# Substitutions in a minibinder against an acyl-CoA thioesterase

The target is an acyl-CoA thioesterase from a Deltaproteobacteria bacterium.

Target sequence: MAAFEHRLRVRFQHTDPAGIVFFANIFVYCHEAFEEFLRAGGLPLEEFLSGKRKQVLPLGHAEADFKRPFRYGTLVTVRVSVGRVGERSFRLEYELSDEAGEQLATAATAHIAVDRATGQSTALDPQLKSFLEKYARPA

Starting binder: GDYPYQGKAFIVPLEDPSYDLTTLSDYILYYMTKDGELKKFIMRNGIPTEVPVTDEDRKLAKKYKLD

All structures and outcomes here are predictions from a structural model, and none has been verified by experiment.

## Trial 1: D20Y and Y31F

In the starting binder, loop residue D20 has no steady target contact, while strand residue Y31 packs against target F23 and F66. Do D20Y and Y31F favor or disfavor binding?

Result: They favor predicted binding and give the new running best. Y20 lies against target P58, I112 and V114, F31 keeps the old contacts, and binder L21 gains a backbone hydrogen bond with target L59. Covering a nonpolar patch with a ring probably helps, though neither substitution is tested alone.

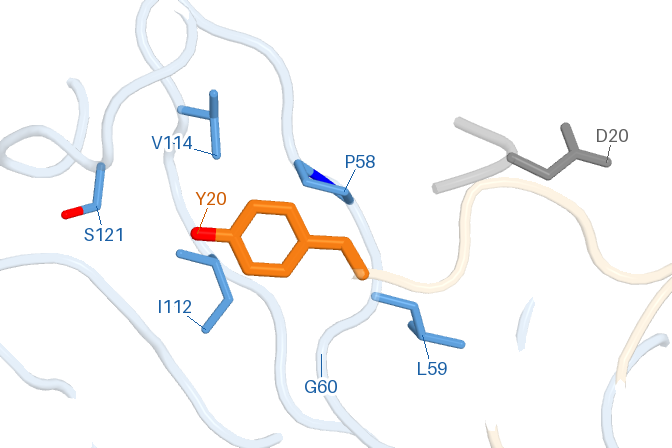
D20Y near target P58, I112 and V114, with the old binder laid onto the new pose (old side chain gray, new orange, target blue). Dashes in these pictures mark polar contacts in a single prediction; a bond that most other predictions lack is treated as absent in the text.

## Trial 2: Q6E and L29A

Binder Q6, in a loop, touches target K67 and hydrogen-bonds to its backbone. Strand residue L29 contacts target F22, F23 and A24. Would I regret ordering Q6E with L29A?

Result: No, predicted binding improves, and both are carried forward. E6 loses the hydrogen bond but stays against target K67, and A29 touches only target F23. Binder K8 gains a salt bridge with target D65, and binder Y27 a hydrogen bond to the target A24 backbone. The smaller alanine may let its neighbors settle closer.

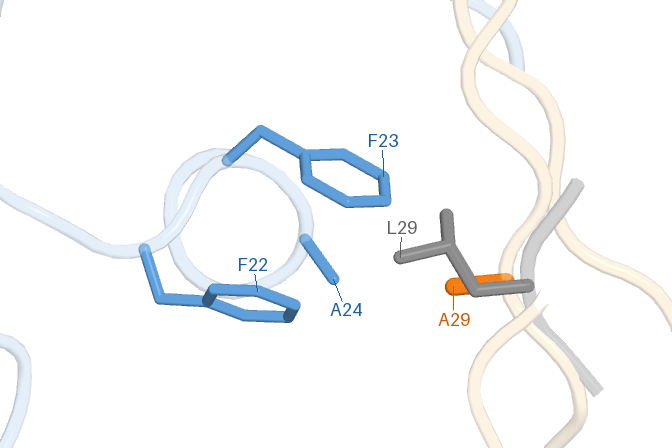
L29A beside target F22, F23 and A24.

## Trial 3: I11P and F41S

Binder I11, in the first strand, packs against target F27 and A62 and shares a backbone hydrogen bond with the latter. Binder F41 contacts target F22 and F23. What is the verdict on I11P with F41S?

Result: Unfavorable, with much weaker predicted binding. The running best stands. P11 keeps its packing but loses the hydrogen bond, and S41 reaches only target F22. Proline lacks the amide hydrogen used in strand pairing, and serine offers little nonpolar surface, so both may contribute.

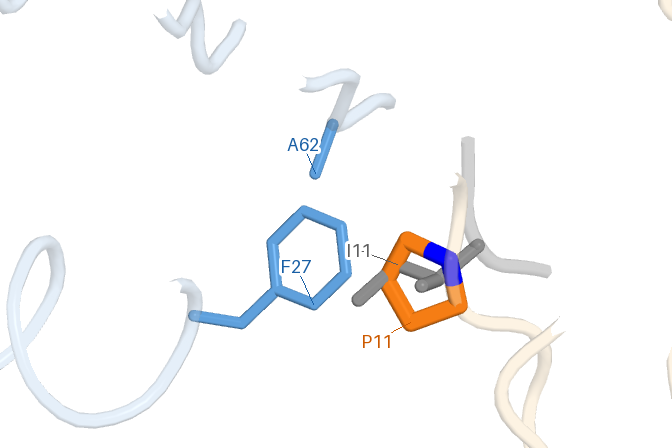
I11P beside target F27 and A62.

## Trial 4: L21A and A29L

Binder L21, in a loop, rests on target L59 and hydrogen-bonds to it through the backbone. Binder A29 touches target F23. Do L21A and A29L strengthen or weaken the grip?

Result: They weaken the modelled grip and are dropped. A21 loses its hold on target L59, and binder Y20 slips off target I112 and V114. L29 adds contact with target A24, but binder Y27 loses its hydrogen bond there. Leucine 21 may steady the loop that positions Y20.

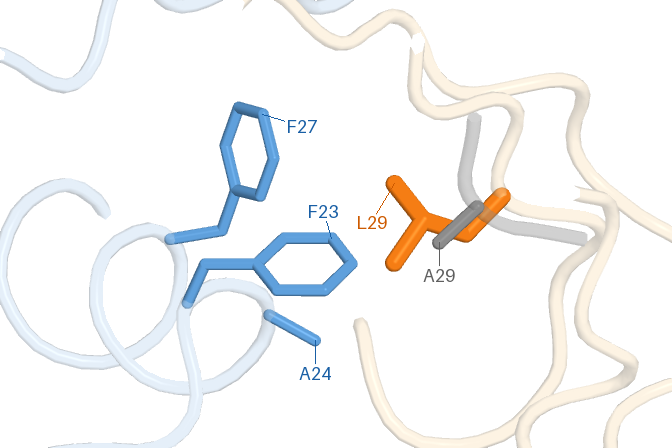
A29L beside target F23, A24 and F27.

## Trial 5: M43V and D67N

Binder M43, in the third strand, contacts target F22 and A24. The binder's terminal D67 has no steady contact. What are M43V and D67N likely to do to binding?

Result: Likely next to nothing, and the running best stays. V43 touches only target F22, N67 remains free, and binder Y27 loses its hydrogen bond to target A24. That bond and methionine's longer reach both appear dispensable here.

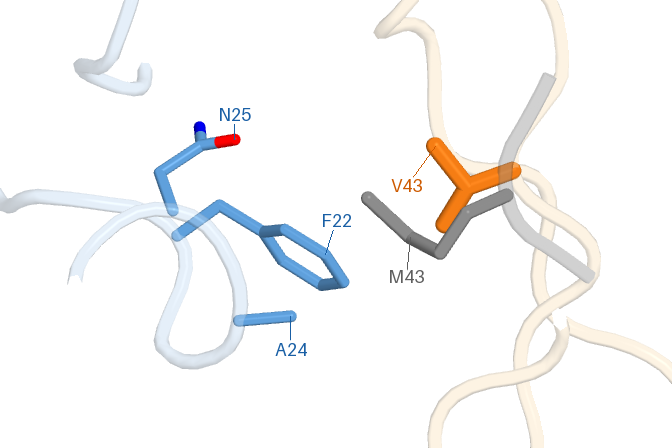
M43V beside target F22, A24 and N25.

## Trial 6: Y20M and Y64H

Binder Y20 covers target P58, I112 and V114, and Y64, in the binder's helix, leans on target H61. Do Y20M and Y64H favor or disfavor binding?

Result: Neither. Predicted binding is about the same, and the pair is not kept. M20 covers the same patch plus target L59, while H64 only grazes target H61. The patch seems to need nonpolar bulk, which need not be aromatic.

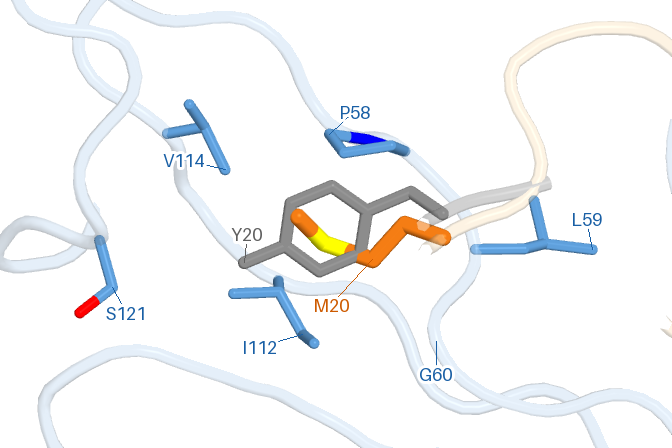
Y20M near target P58, L59, I112 and V114.

## Trial 7: Y20D and F31Y

Binder Y20 sits on target P58, I112 and V114, and binder F31 on target F23 and F66. Would I regret restoring the starting residues with Y20D and F31Y?

Result: Probably, since predicted binding gets worse. The running best stands. D20 merely brushes target L49, and binder L21 loses its hydrogen bond with target L59. Y31 keeps both contacts, which points to position 20, where a short, charged side chain is a poor match for a nonpolar surface.

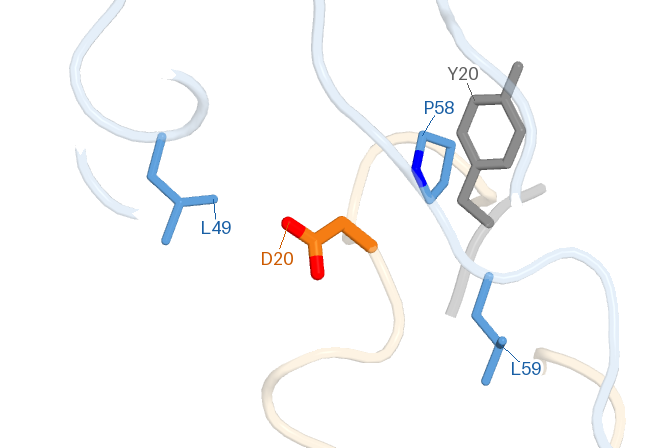
Y20D near target L49, P58 and L59, with the old binder laid onto the new pose.

## Trial 8: Y3W and L21S

In the running best, loop residue Y3 contacts target F22 and F23 and hydrogen-bonds to the target V21 backbone. Binder L21 holds target L59. What is the verdict on Y3W with L21S?

Result: Unfavorable, with weaker predicted binding, so neither is kept. W3 moves to target F66, R68 and P69 and loses the hydrogen bond. S21 only skims target P58, and binder Y20 leaves its patch. As in trial 4, shrinking residue 21 may unsettle the loop.

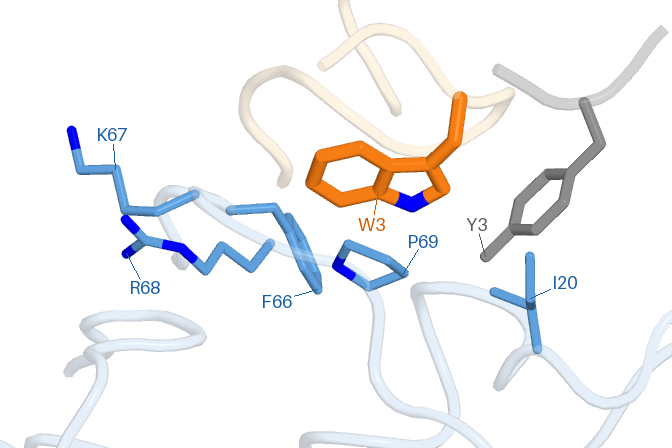
Y3W near target F66, R68 and P69, with the old binder laid onto the new pose.

## Trial 9: Y5T and A9V

Binder Y5, in a loop, touches target I20 and P69. Strand residue A9 packs against target F23 and F66 and pairs with the target A64 backbone. Do Y5T and A9V strengthen or weaken the grip?

Result: They weaken the predicted grip and are set aside. T5 touches only target P69. V9 keeps its contacts and adds target F27, but binder F31 loses target F66 and binder M43 loses target A24. Valine may wedge the surfaces apart, and the missing tyrosine ring may also matter.

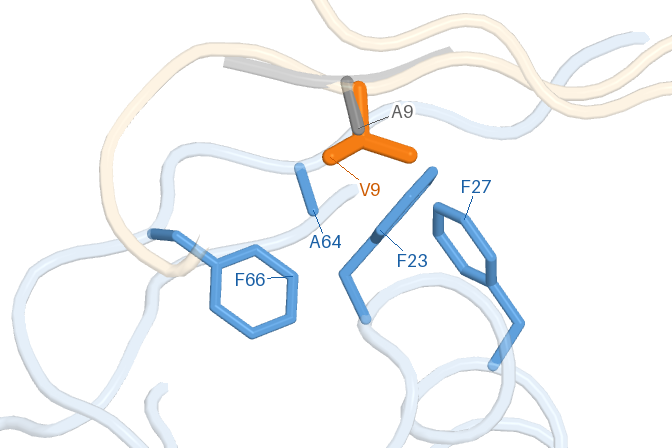
A9V among target F23, F27, A64 and F66.

## Trial 10: E6R and Y20D

Binder E6 lies against target K67, and binder Y20 against target P58, I112 and V114. What are E6R and Y20D likely to do to binding?

Result: Likely diminish it, so the running best stays. R6 hardly touches target F66 and K67, D20 has no steady contact, and the salt bridge between binder K8 and target D65 disappears. Arginine beside lysine may be repelled, but the uncovered patch could explain the loss by itself.

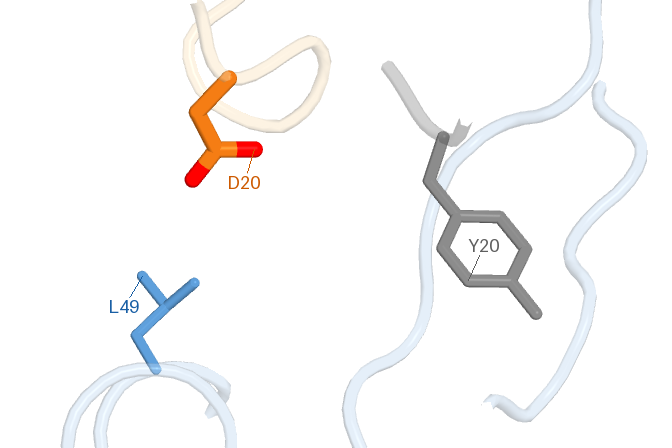
Y20D near target L49, with the old binder laid onto the new pose.

## Trial 11: A9Y and L21V

Binder A9 fits against target F23 and F66, with a backbone hydrogen bond to target A64. Binder L21 holds target L59. Do A9Y and L21V favor or disfavor binding?

Result: They strongly disfavor predicted binding and are dropped. The model cannot place this binder with confidence, so its contacts offer no explanation. Tyrosine may be too large for the space alanine occupies, consistent with trial 9, though V21 could share the blame.

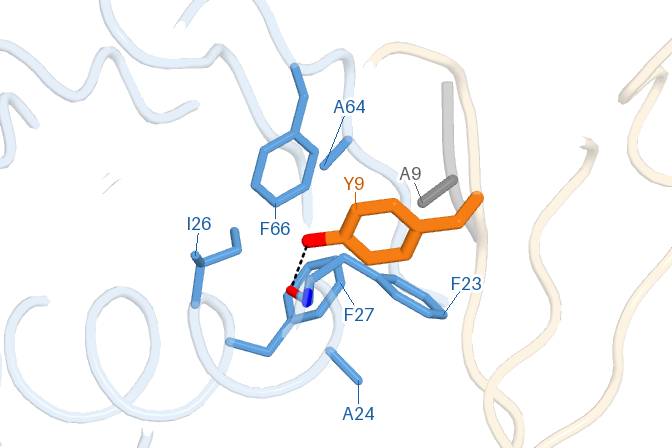
A9Y with target F23, F27, A64 and F66.

## Trial 12: Y19G and T22W

Binder loop residues Y19 and T22 make no steady contact with the target. Would I regret ordering Y19G with T22W?

Result: No, predicted binding improves, and this becomes the running best. G19 remains free, while W22 packs against target V56, P58 and V114. Binder Y5 also gains target K67 and R68. The broad indole probably extends the nonpolar cover begun by Y20, and glycine may help the loop bend.

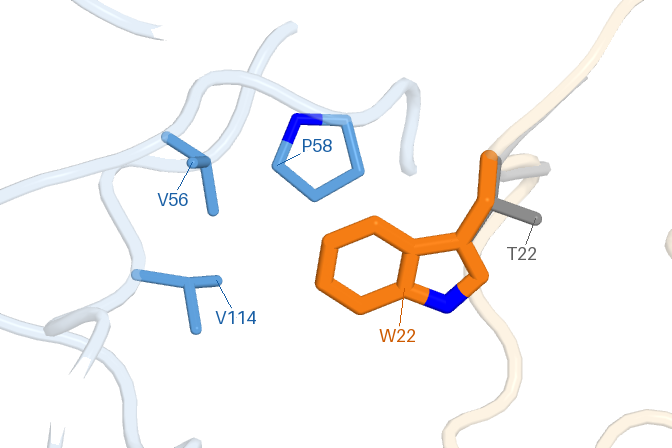
T22W beside target V56, P58 and V114.

## Trial 13: L24I and A29K

Binder L24, in the same loop, packs against V28 and H31 on a target helix. Binder A29 touches target F23. What is the verdict on L24I with A29K?

Result: Unfavorable, with far weaker predicted binding. The running best stands. The binder shifts: I24 moves to target A24, K29 meets target F22, F23 and A24, and binder Y20 trades target P58 for target L45 and L49. A long, charged lysine in this nonpolar spot may force the move, as might isoleucine's different branching.

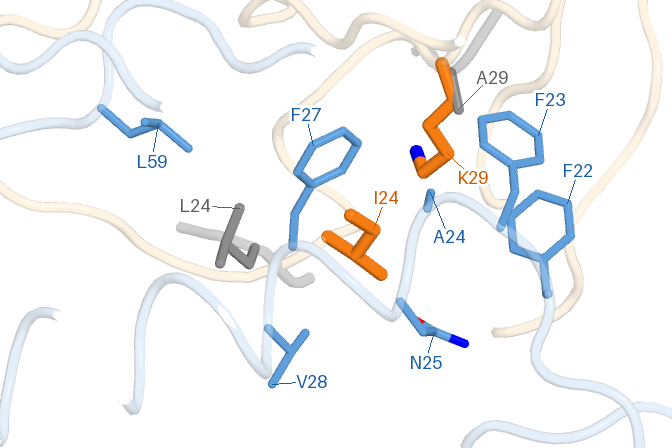
L24I and A29K near target F22, F23, A24 and V28.

## Trial 14: Y20F and W22S

Binder Y20 covers target P58, I112 and V114, while binder W22 covers target V56, P58 and V114. Do Y20F and W22S strengthen or weaken the grip?

Result: They weaken the computed grip and are not kept. F20 retains all of tyrosine's contacts, whereas S22 has no steady partner. Losing the tryptophan is the likelier cause, in keeping with trial 12.

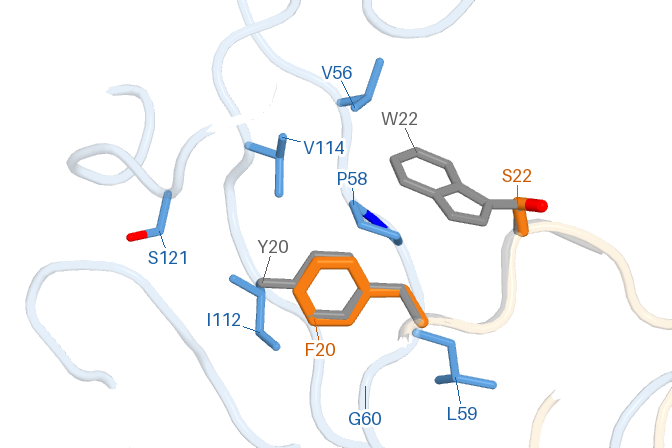
Y20F and W22S near target V56, P58, I112 and V114.

## Trial 15: L21A and L24E

Binder L21 grips target L59 with both side chain and backbone, and binder L24 rests on target V28 and H31. What are L21A and L24E likely to do to binding?

Result: Likely diminish it greatly, so both are dropped. Neither new residue holds a steady contact. Binder W22 picks up target F27 and L59, and binder Y20 loses target I112. Without its two leucines, the loop apparently rearranges.

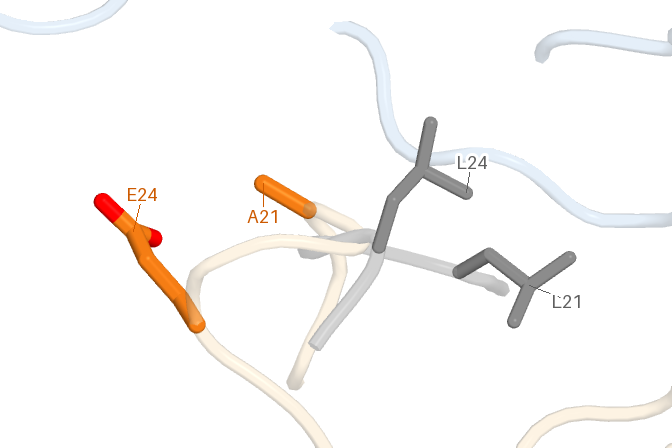
L24E and L21A, with the old binder laid onto the new pose and no target residue close enough to draw.

## Trial 16: L21I and L24R

The same binder leucines contact target L59 from position 21, and target V28 and H31 from position 24. Do L21I and L24R favor or disfavor binding?

Result: They disfavor predicted binding, and the running best stays. I21 preserves both the packing and the hydrogen bond. R24 leaves the helix and only brushes target L49, while binder W22 loses target V114. This points to position 24, where a charged side chain seems a poor replacement for leucine.

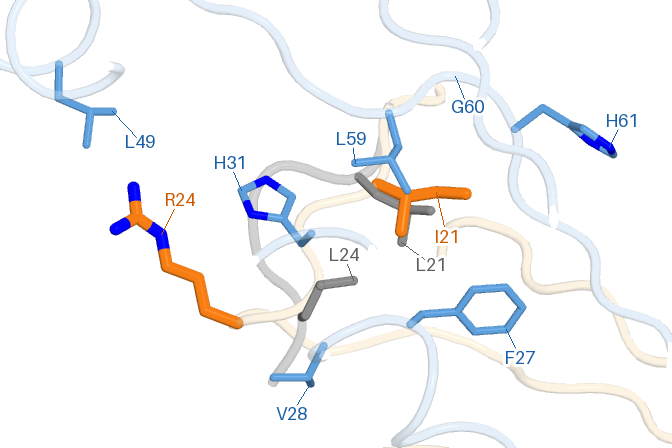
L21I and L24R near target V28, H31, L49 and L59.

## Trial 17: Y5P and Y20D

Binder Y5 lies along target K67, R68 and P69, and binder Y20 on target P58, I112 and V114. Would I regret ordering Y5P with Y20D?

Result: Probably, as modelled binding gets worse. Neither is kept. P5 reaches only target P69, and D20 again has no steady contact. Even with W22 present, aspartate seems to suit position 20 poorly, though proline's shorter reach may add to the loss.

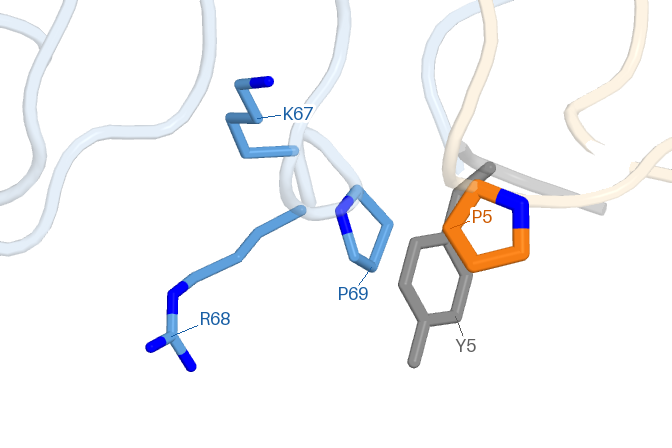
Y5P beside target K67, R68 and P69.

## Trial 18: L24E and Y30Q

Binder L24 packs against target V28 and H31, while strand residue Y30 only grazes target F23. What is the verdict on L24E with Y30Q?

Result: Unfavorable, with much weaker predicted binding, and the running best stands. No reliable pose emerges, so there are no contacts to interpret. L24E features in another large loss in trial 15, which makes it the main suspect, but Y30Q could also disturb the binder's fold.

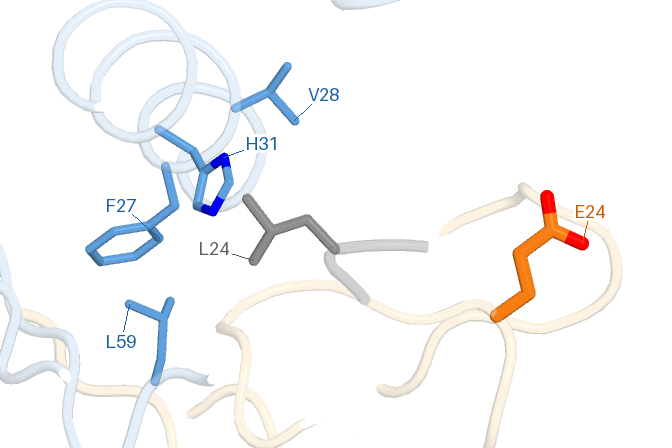
L24E near target F27, V28 and H31, with the variant laid onto the earlier design's pose.

## Trial 19: Y30F and F31D

Binder Y30 has only glancing contact with target F23, whereas binder F31 packs against target F23 and F66. Do Y30F and F31D strengthen or weaken the grip?

Result: They weaken the predicted grip and are dropped. F30 behaves like the tyrosine, but D31 loses target F66. Placing a carboxylate beside two phenyl rings probably accounts for the loss.

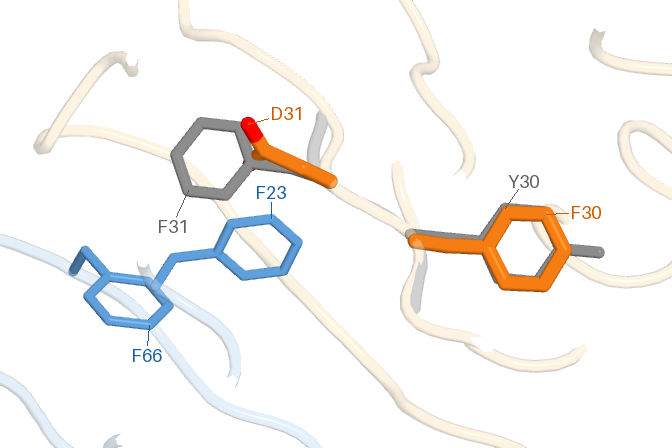
F31D and Y30F beside target F23 and F66.

## The overall best design

The design from trial 12 is the best overall, carrying Q6E, Y19G, D20Y, T22W, L29A and Y31F. It is predicted to bind far better than the starting binder, with a confidently modelled interface.

Final binder: GDYPYEGKAFIVPLEDPSGYLWTLSDYIAYFMTKDGELKKFIMRNGIPTEVPVTDEDRKLAKKYKLD

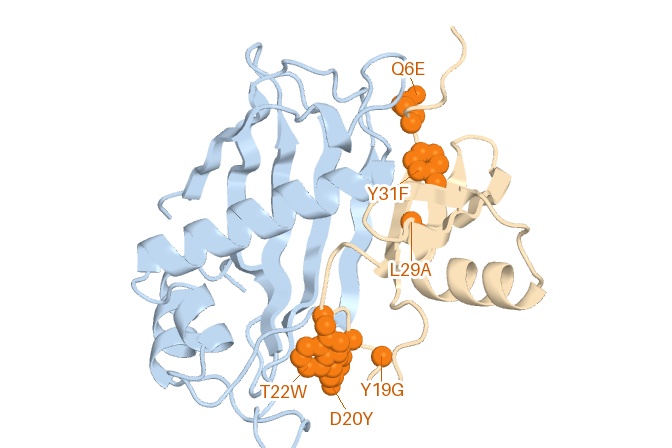
The whole final complex, with the target pale blue, the binder pale orange and side chains that differ from the start as orange spheres.

## What this target wants from a binder

Because substitutions come in pairs, these preferences are inferences. The predictions favor a strand that pairs binder G7, A9 and I11 with the backbones of target F66, A64 and A62. Position 9 does best small, and position 11 nonpolar and able to hydrogen-bond. Alongside, binder Y5 lies on target K67 to P69, E6 sits by target K67, and K8 forms a salt bridge with target D65.

Around target F22, F23 and F66, the predictions favor aromatic rings at binder positions 31 and 41, with a small alanine at 29.

They also favor a nonpolar loop over target V56, P58, I112 and V114, with tyrosine, methionine or probably phenylalanine at binder position 20 and tryptophan at 22. Leucine, or perhaps isoleucine, at 21 holds target L59, and leucine at 24 meets target V28 and H31. Binder positions 43, 64 and 67 appear more forgiving.

The predictions argue against charged side chains at binder positions 20, 24, 29 and 31, small ones at 21, 22 and 41, extra bulk at 9, and proline in the pairing strand.